The target is AmpD, a 1,6-anhydro-N-acetylmuramyl-L-alanine amidase from a gammaproteobacterium: MQLDTSTGLMQGARYAESPNCDARQHHDEPEAIIVHCISLPPGEYGGDQVERFFGNQLNGDEHPYFAEIAALTVSAHFFIRRDGELLQFVPTNQRAWHAGESYCLGRPLVNDFSIGIELEGLDTDADGFTAEQYSALNELVAELRANYPKIKSQHLFAHSDIAPGRKPDPGPYFDWQRVIGES

The starting binder was a nanobody of 125 residues: QVQLVESGGGSVQAGGSLRLSCAASGSISDLSLMGWFRQAPGKEREGVAALNSEKGKTYYADSVKGRFTVSLDNAKNTVYLQMNSLKPEDTALYYCAAFRFWDLTDLGSVSSLYWGQGTQVTVSA

The two are predicted to dock like this:
């Protein structure tokens, strides 16, 4: 993986542009990483539904769950599949729409100063996340921190940390001990 | 907390029928979306059927359309899967699933999916 900071594009990721992004309002670069999980339908892996969702292409008539969410205009910067494949939807120098009403590092509006990373998964899946996902996540975090020095080793948070009681992800089966931190 | 208890699994010959039941209890007032998943040995878990009772919408996997019917008895808080014309390929562990919707205004997991323990369905040739 190699980040091009002038474009915000990660070499080694498949780029699938999301329209659900804009300029950061008050920050020039990210200062935190927010870890999410997603699967569409929940608990089903391997399809293209997450990519379609972030591209505003999810058909609400295909599944009752999709009917509830297809109108959302949301995104993340990155998505890590069960096999460790990395997708990118939003350049790192742009704001992705992933955090919602949130609080992190003593500040609201977390989208404006963060990177959103989605892991293909389910917060209640006791099998957790794959070794390939942890390997890809650790490589991605290392590359992001090398290029964005404001992202300190302690600046990795769950969506549930920044939106307590509102969001559950990535859930209790995500093993934070397997994420490389710099102490 | 949500608890899901499945019943109705068993063995049947090809062409036969079974009806699965899943009783929901606990904090279930917002569980208008429920469904069934299955997992055969050595395969990934797959969605079989889902029901949104408030909107009357259903989903069926292509492999079961016309053979399986999902329904809900609101008085008993029980979802059913009627399985007709069973094939050996339907042999799997069947799980009831219920969706708790978190905040639907932004990204991330907008629901937690609660699982039952599973009930075995075996279809012999």
């Amino acid at each position: 993986m190699q980040l091009d900071t002038s474009t915000g594009l990660m070499q080694g990721a498949r780029y699938a542009e999301s329209p659900n992004c804009d300029a950061r309002q008050h920050h020039d670069e990210p200062e935190a990483i927010i870890v999410h999980c997603i699967s569409l339908p929940p608990g089903e892996y391997g399809g293209d539904q997450v990519e379609r969702f972030f591209g505003n292409q999810l058909n609400g008539d295909e599944h009752p769950y999709f009917a509830e969410i297809a109108a959302l205009t949301v995104s993340a910067h990155f998505f890590i599949r069960r096999d460790g494949e990395l997708l990118q939807f939003v350049p790192t120098n742009q704001r992705a729409w992933h955090a919602g009403e949130s609080y992190c590092l003593g500040r609201p509006l977390v989208n404006d100063f963060s990177i959103g990373i989605e892991l293909e998964g389910l917060d209640t899946d006791a099998d957790g996340f794959t070794a390939e996902q942890y390997s890809a996540l650790n490589e991605l975090v290392a590359e992001l921190r090398a290029n964005y020095p404001k992202i300190k080793s302690q600046h990795l948070f769950a969506h549930s940390d920044i939106a307590p009681g509102r969001k559950p992800d990535p859930g209790p089966y995500f093993d934070w001990q397997r994420v490389i931190g710099e102490s | 907390q949500v608890q899901l208890v499945e019943s109705g699994g068993g063995s049947v010959q090809a062409g036969g029928s079974l009806r699965l039941s899943c009783a929901a209890s606990g904090s279930i007032s917002d569980l208008s979306l429920m469904g069934w998943f299955r997992q055969a040995p050595g395969k990934e878990r797959e969605g079989v059927a889902a029901l949104n009772s408030e909107k009357g919408k259903t989903y069926y996997a292509d492999s079961v359309k016309g053979r399986f019917t999902v329904s809900l008895d609101n008085a008993k808080n029980t979802v059913y899967l009627q399985m007709n014309s069973l094939k050996p390929e339907d042999t799997a562990l069947y799980y009831c699933a219920a969706f708790r919707f978190w905040d639907l205004t932004d990204l991330g997991s907008v629901s937690s999916l609660y699982w039952g323990q599973g009930t075995q369905v075996t279809v012999s040739a």

The site on the target included a loop at P42–Y45, a stretch from D61 to E68, residues around F54, V74 and H98, and loops at L122–D125 and R166–D169. Numbering is sequential along each chain, with no antibody scheme applied. Every structure and outcome described here was computed, and none was measured.

Step 1 made Y59→W/W102→F/G108→I, the first in CDR2 and the others in CDR3. The starting nanobody had no reliable placement on the target, so the old residues had no contacts to assign. The variant was predicted to bind far better and became the current lead. W59 lay against target H63 and P64 and hydrogen-bonded to the backbone of target G60. F102 rested on target R166 and P168, while I108 grazed target I38, Y65, L72 and K167. Aromatic faces against prolines plausibly helped anchor the binder, though no single change could be credited.

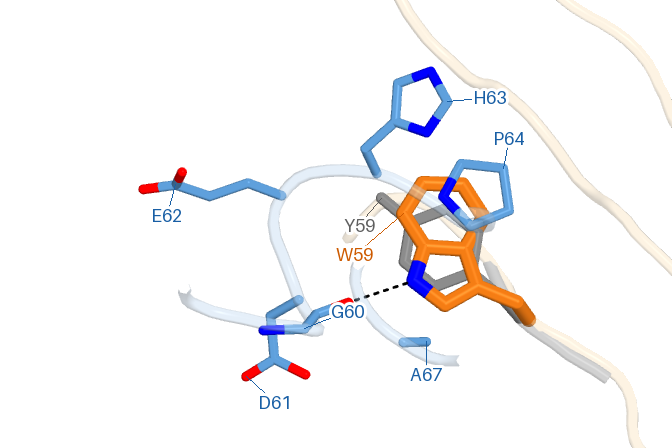
Y59→W near target G60, H63 and P64, with the old side chain gray, the new one orange and target residues blue. Only one of the repeated predictions is pictured each time, with dashes for its possible hydrogen bonds; the text follows the consensus of the predictions, so the two can differ.

Step 2 tried F99→Y/F101→I/L104→K in CDR3. F99 had contacted target P42, H63 and Y65, F101 had rested on target Y65 and E68, and L104 had brushed target E68, I69 and L72. The combination was predicted to be very harmful. The model could no longer place the binder reliably, leaving no contacts to explain the loss.

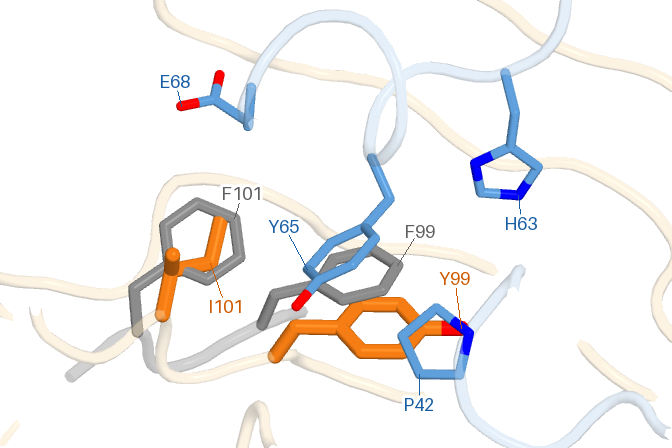
F99→Y and F101→I beside target P42, H63, Y65 and E68.

In step 3, K55→Y/W59→N/F101→Y altered the CDR2 lysine that formed a salt bridge with target E68, the tryptophan on target H63 and P64, and the ring on target Y65 and E68. Binding was predicted to weaken sharply, and no dependable pose emerged. Losing a charge pair and a broad aromatic face together may have been too costly.

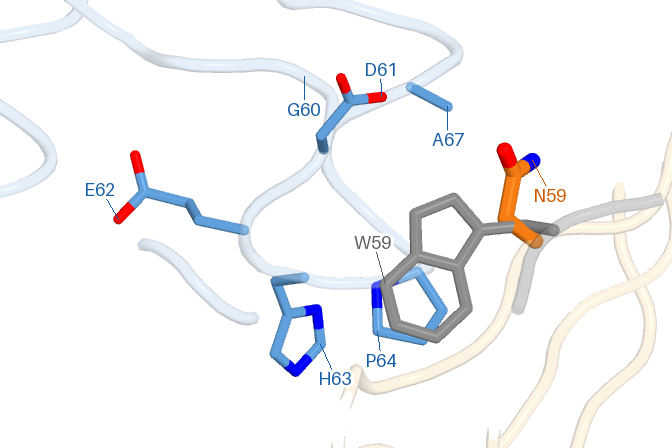
W59→N near target D61, H63 and P64.

Step 4 was F99→Y/D106→L/L107→E. F99 sat by target P42, H63 and Y65, and D106 paired with target R166 and K167. L107 filled a pocket formed by target H36, F54, V74, H98 and E118. These changes were expected to reduce affinity greatly. E107 took over the salt bridges but left the pocket, L106 only skimmed the surface, and Y99 lost target H63. The vacated pocket was a likely cost.

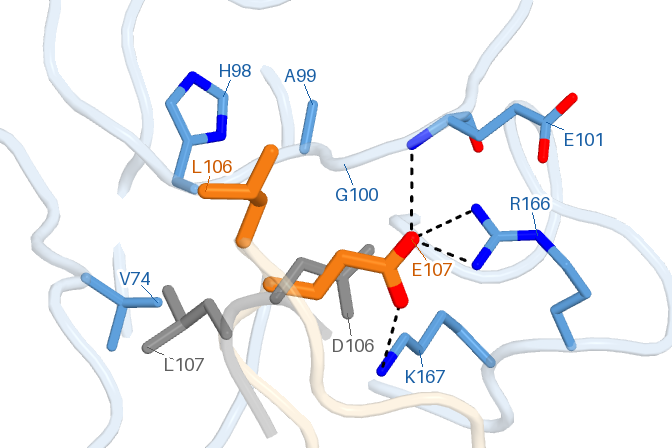
L107→E and D106→L near target V74, H98, R166 and K167.

Step 5 introduced F101→I/T105→D/L107→G. F101 lay on target Y65 and E68, T105 had only a glancing contact with target L72, and L107 occupied the pocket. The set was predicted to be advantageous and became the current lead. I101 kept the same partners. D105 replaced D106 in the salt bridges to target R166 and K167 and hydrogen-bonded to the backbone of target E101. G107 retained only a backbone hydrogen bond to target K167, while binder S112 gained a hydrogen bond to target D123. Glycine's flexibility may have let the loop settle differently, offsetting the lost leucine.

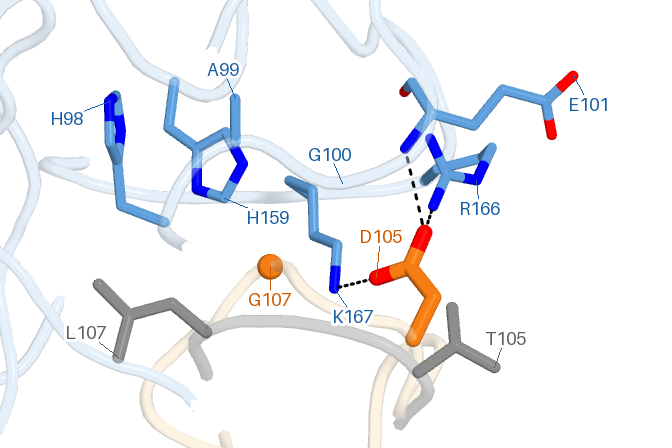
L107→G and T105→D near target H98, E101, R166 and K167.

Step 6 combined L33→F/K55→Y/D105→E. L33, in CDR1, touched target P64 and Y65, K55 paired with target E68, and D105 with target R166 and K167. The variant was predicted to bind much worse and had no convincing placement. Glutamate preserved the charge at 105, but its extra length, the larger ring at 33 or the lost lysine could each have mattered.

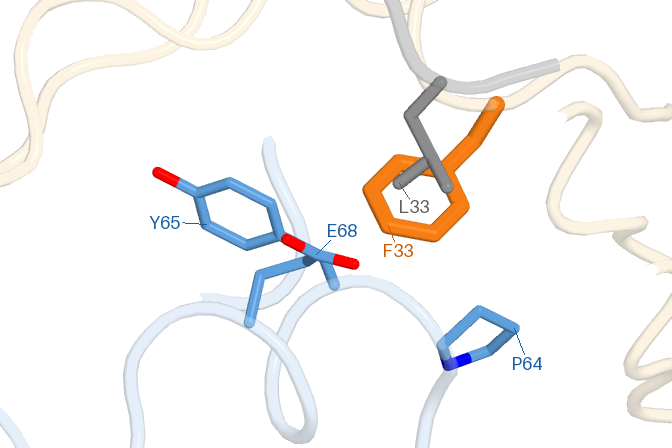
L33→F beside target P64, Y65 and E68.

Step 7 made D30→S/F99→Y/L104→K. D30, in CDR1, had no lasting target contact, F99 sat against target P42, H63 and Y65, and L104 rested on target L72. This was predicted to strengthen binding, and all three changes were carried forward. S30 made no lasting contact either, and Y99 kept the same neighbors. K104 formed a salt bridge with target E68 and a hydrogen bond to its backbone, and framework R45 gained a salt bridge with target D125. These charge pairs were a plausible source of the gain. The current lead now held every change from step 2, suggesting that their effect depended on the surrounding sequence.

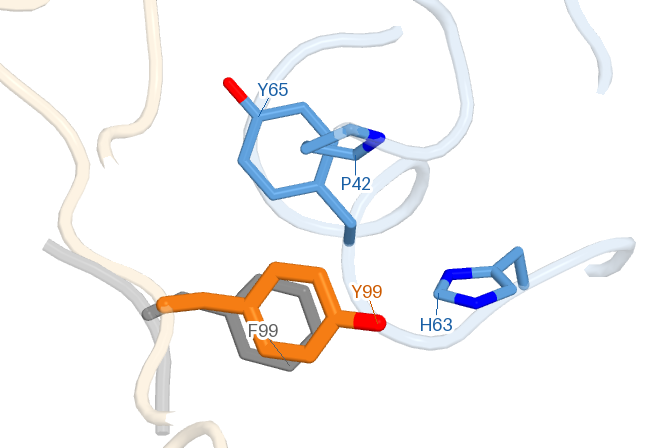
F99→Y beside target P42, H63 and Y65.

Step 8 tested L33→F/F102→P/I108→R. L33 lay on target P64 and Y65, and F102 on target R166 and P168. I108 by now occupied much of the pocket once held by L107, touching target F54, V74, S75, H98 and E118, with backbone hydrogen bonds to target H98 and K167. The changes were predicted to be severely damaging, and no trustworthy pose remained. Arginine may have fitted the pocket poorly despite the nearby glutamate, and proline may have distorted the loop.

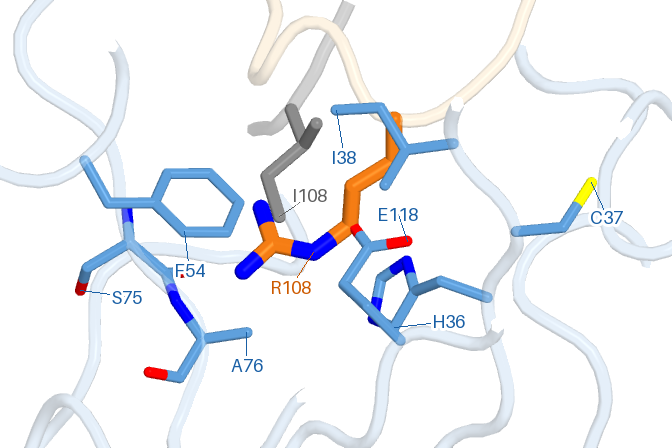
I108→R among target H36, I38, F54, S75 and E118.

In step 9, D103→W/G107→Y/I108→Y replaced an aspartate paired with target R166, a glycine skirting target V74 and H98–G100, and the pocket isoleucine. Affinity was expected to fall steeply. The pose shifted, W103 lacked the salt bridge, and Y107 leaned on target G100. Y108 hydrogen-bonded to target E118 but lost target F54 and H98. Three large rings probably could not be housed in the earlier arrangement.

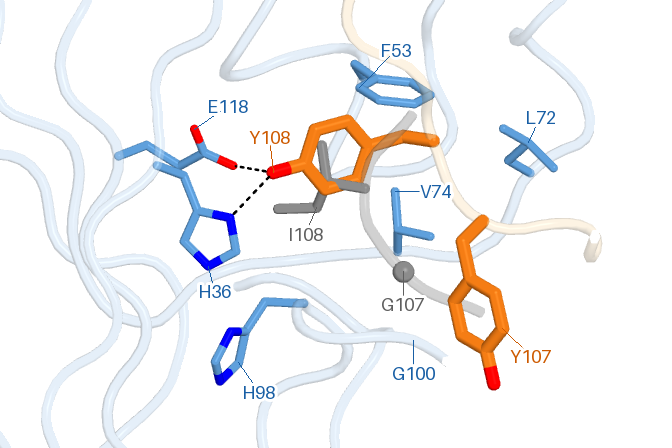
I108→Y and G107→Y near target V74, H98, G100 and E118.

Step 10 was K104→Y/D105→S/L113→F. K104 paired with target E68, and D105 with target R166 and K167. L113, also in CDR3, contacted target P42 and L122, and its backbone hydrogen-bonded to target T124. The result was predicted to bind far worse. Y104 still hydrogen-bonded to target E68, but S105 made no steady contact and F113 kept only target P42. Binder D106 picked up target R166 while coming close to the like charge of target E101. Poorer charge matching likely contributed.

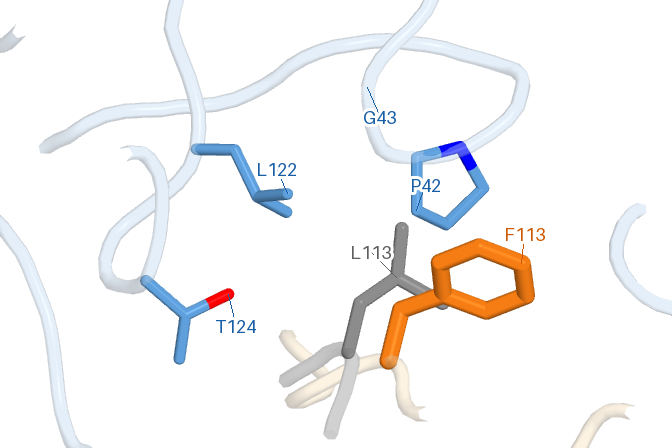
L113→F beside target P42, L122 and T124.

Step 11 applied L33→Y/L51→V/I108→M to the leucine on target P64 and Y65, a CDR2 leucine just grazing target P64, and the pocket isoleucine. It was predicted to be highly harmful, with no reliable docking. Methionine kept position 108 hydrophobic, so shape may have mattered there, although the other changes could equally have been responsible.

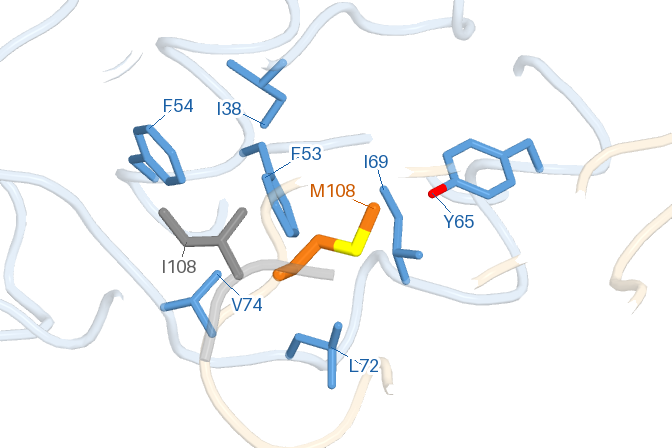
I108→M near target I38, F54, L72 and V74.

Step 12 brought T58→L/W59→D/G107→L. T58, in CDR2, lightly touched target P64, W59 covered target H63 and P64, and G107 skimmed target V74 and H98–G100. Binding was predicted to weaken greatly, and the binder had no dependable position. Aspartate at 59 removed the ring and put a negative charge near target D61 and E62, which may have been unfavorable.

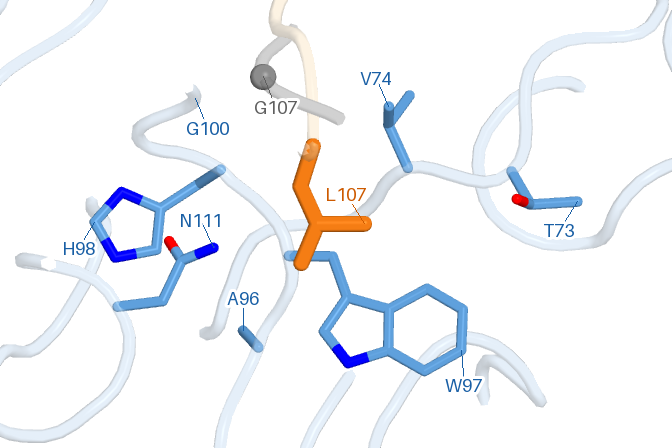
G107→L near target V74, W97, H98 and G100.

In step 13, G107→K/I108→Y/S112→R changed that same glycine, the pocket isoleucine and the CDR3 serine bonded to target D123. The trio was predicted to be very damaging. K107 made only faint contacts, and Y108 retained just target V74. R112 brushed target P168 without pairing with target D123, and binder D105 lost its salt bridges. The longer side chains apparently pulled the loop out of its fit.

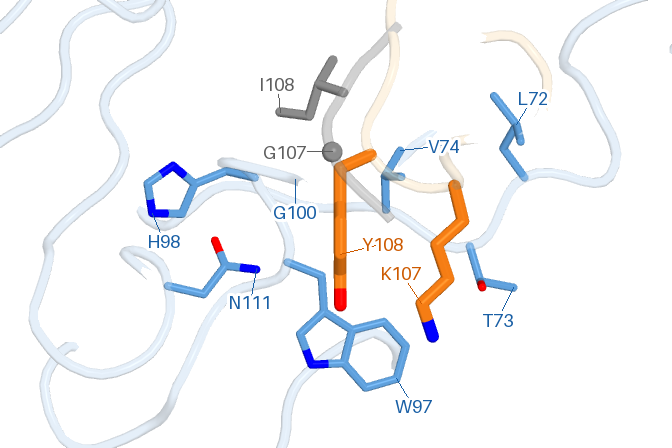
I108→Y and G107→K near target L72, V74 and H98.

Step 14 made L33→V/D105→Y/G107→I. L33 touched target P64 and Y65, D105 paired with target R166 and K167, and G107 lay lightly along the pocket's edge. The variant was predicted to bind worse. V33 kept its contacts, but Y105 could form no salt bridges. I107 reached target F53, L72 and V74, while binder I108 lost target V74 and its backbone bond to target H98. The adjacent isoleucines seemed to compete for the same surface.

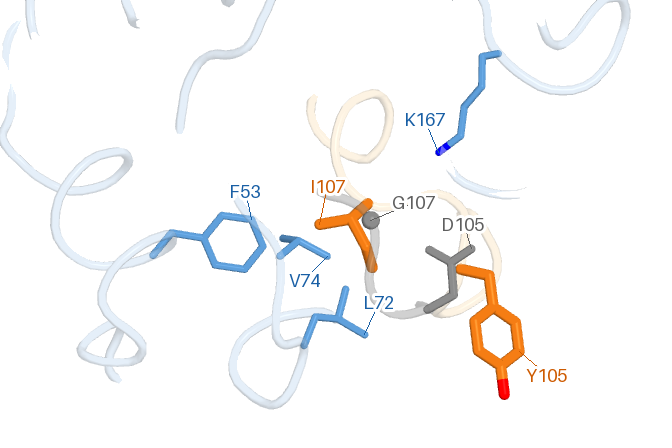
G107→I and D105→Y near target F53, L72, V74 and K167.

Step 15 tried L33→V/S109→N/L113→F. L33 rested on target P64 and Y65, S109 in CDR3 grazed target Y65, L72 and K167, and L113 lay on target P42 and L122. These modest substitutions were expected to reduce affinity markedly. No credible pose was found, so the cause stayed unclear.

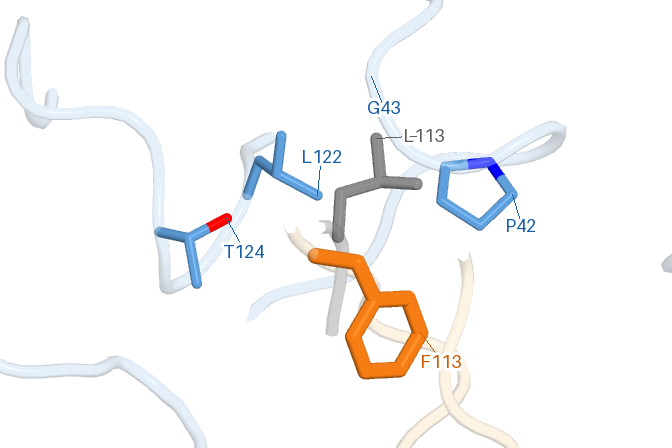
L113→F near target P42, G43, L122 and T124.

Step 16, L33→R/Y99→Q/I101→M, altered three residues that all touched target Y65. The variant was predicted to bind much worse and could not be placed with confidence. Putting charged and polar side chains into this largely hydrophobic cluster was a plausible reason.

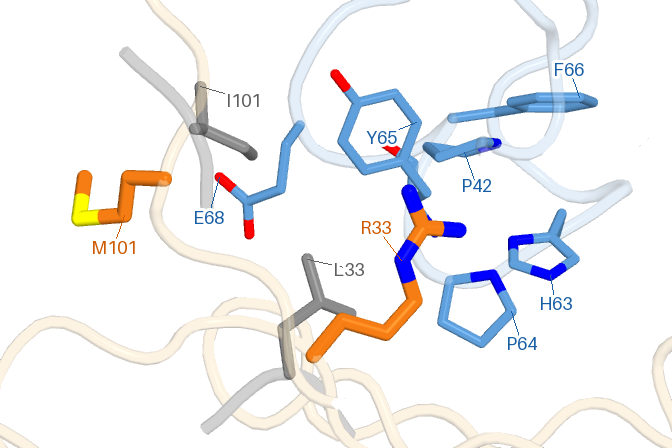
L33→R and I101→M near target P64, Y65 and E68.

Step 17 combined L33→D/G107→F/S111→V. L33 sat on target P64 and Y65, and G107 bordered the pocket. S111, in CDR3, contacted target P42 and Y65, with a backbone hydrogen bond to the latter. The set was predicted to be strongly harmful and gave no reliable pose. A charge against nonpolar rings, or crowding at the two small residues, might have accounted for this.

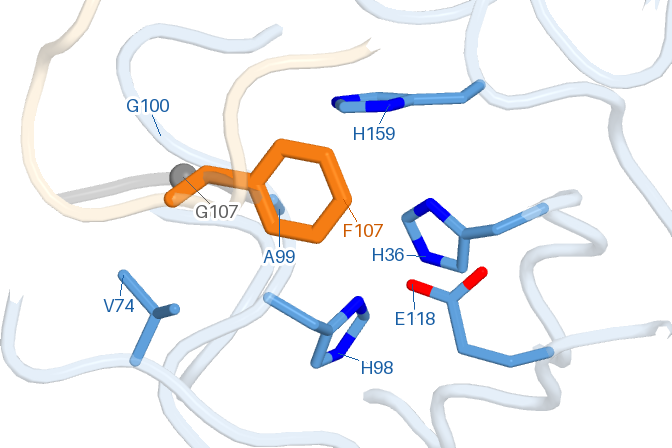
G107→F near target H36, V74, H98 and E118.

Step 18 made K55→Y/W59→L/D105→Q. K55 paired with target E68 and bonded to the backbone of target A67, W59 lay on target H63 and P64, and D105 paired with target R166 and K167. Binding was predicted to weaken severely, with no convincing pose. Neutralizing both charged residues while shrinking the tryptophan probably removed too much support.

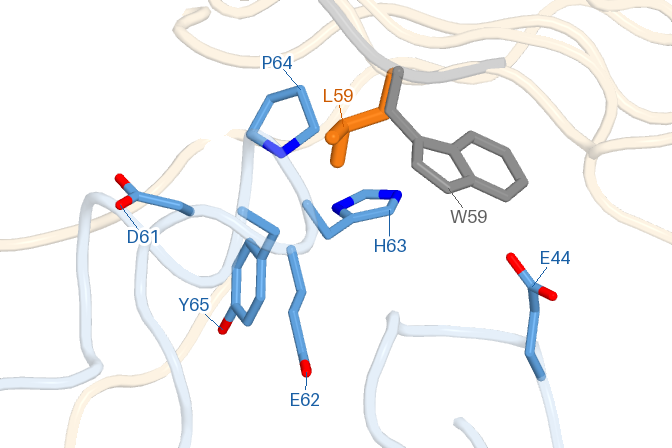
W59→L near target E62, H63 and P64.

The best design overall came from step 7 and carried D30→S/Y59→W/F99→Y/F101→I/W102→F/L104→K/T105→D/L107→G/G108→I. It had a confidently modelled interface and was predicted to bind far better than the start.

Its sequence was: QVQLVESGGGSVQAGGSLRLSCAASGSISSLSLMGWFRQAPGKEREGVAALNSEKGKTWYADSVKGRFTVSLDNAKNTVYLQMNSLKPEDTALYYCAAYRIFDKDDGISVSSLYWGQGTQVTVSA

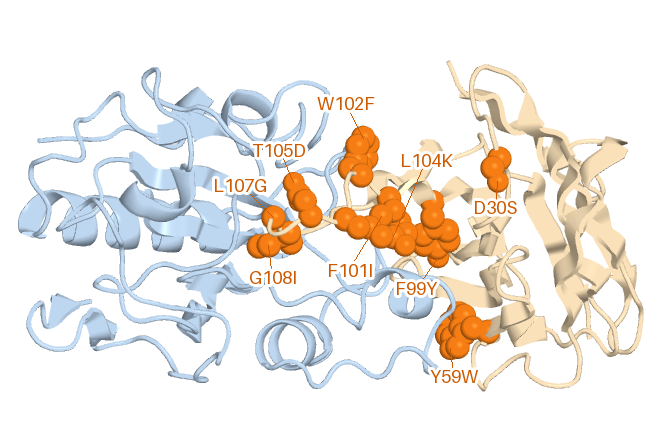
The final complex, with the target pale blue, the binder pale orange and side chains that differ from the start shown as orange spheres.

Because changes always came in groups, the preferences at individual positions remained inferences. The predictions favored hydrophobic and aromatic cover for target P42 and H63–Y65, supplied by binder L33, W59, Y99 and I101. They also favored a phenylalanine at 102 against target R166 and P168, and a leucine at 113 against target P42 and L122. The pocket around target F54, V74 and H98 was best served by isoleucine at 108 with glycine before it.

Around these contacts, the predictions favored matched charges: binder K55 and K104 for target E68, K57 for target D61, R45 for target D125, and aspartates at 103 and 105 for the basic target pair R166 and K167. Small serines at 111 and 112 fitted beside target Y65 and D123. The changes to avoid, as far as these combinations showed, were neutralizing the paired charges, shrinking W59, putting a ring or a charge at 33, replacing I108, and adding bulk at 107 once I108 filled the pocket.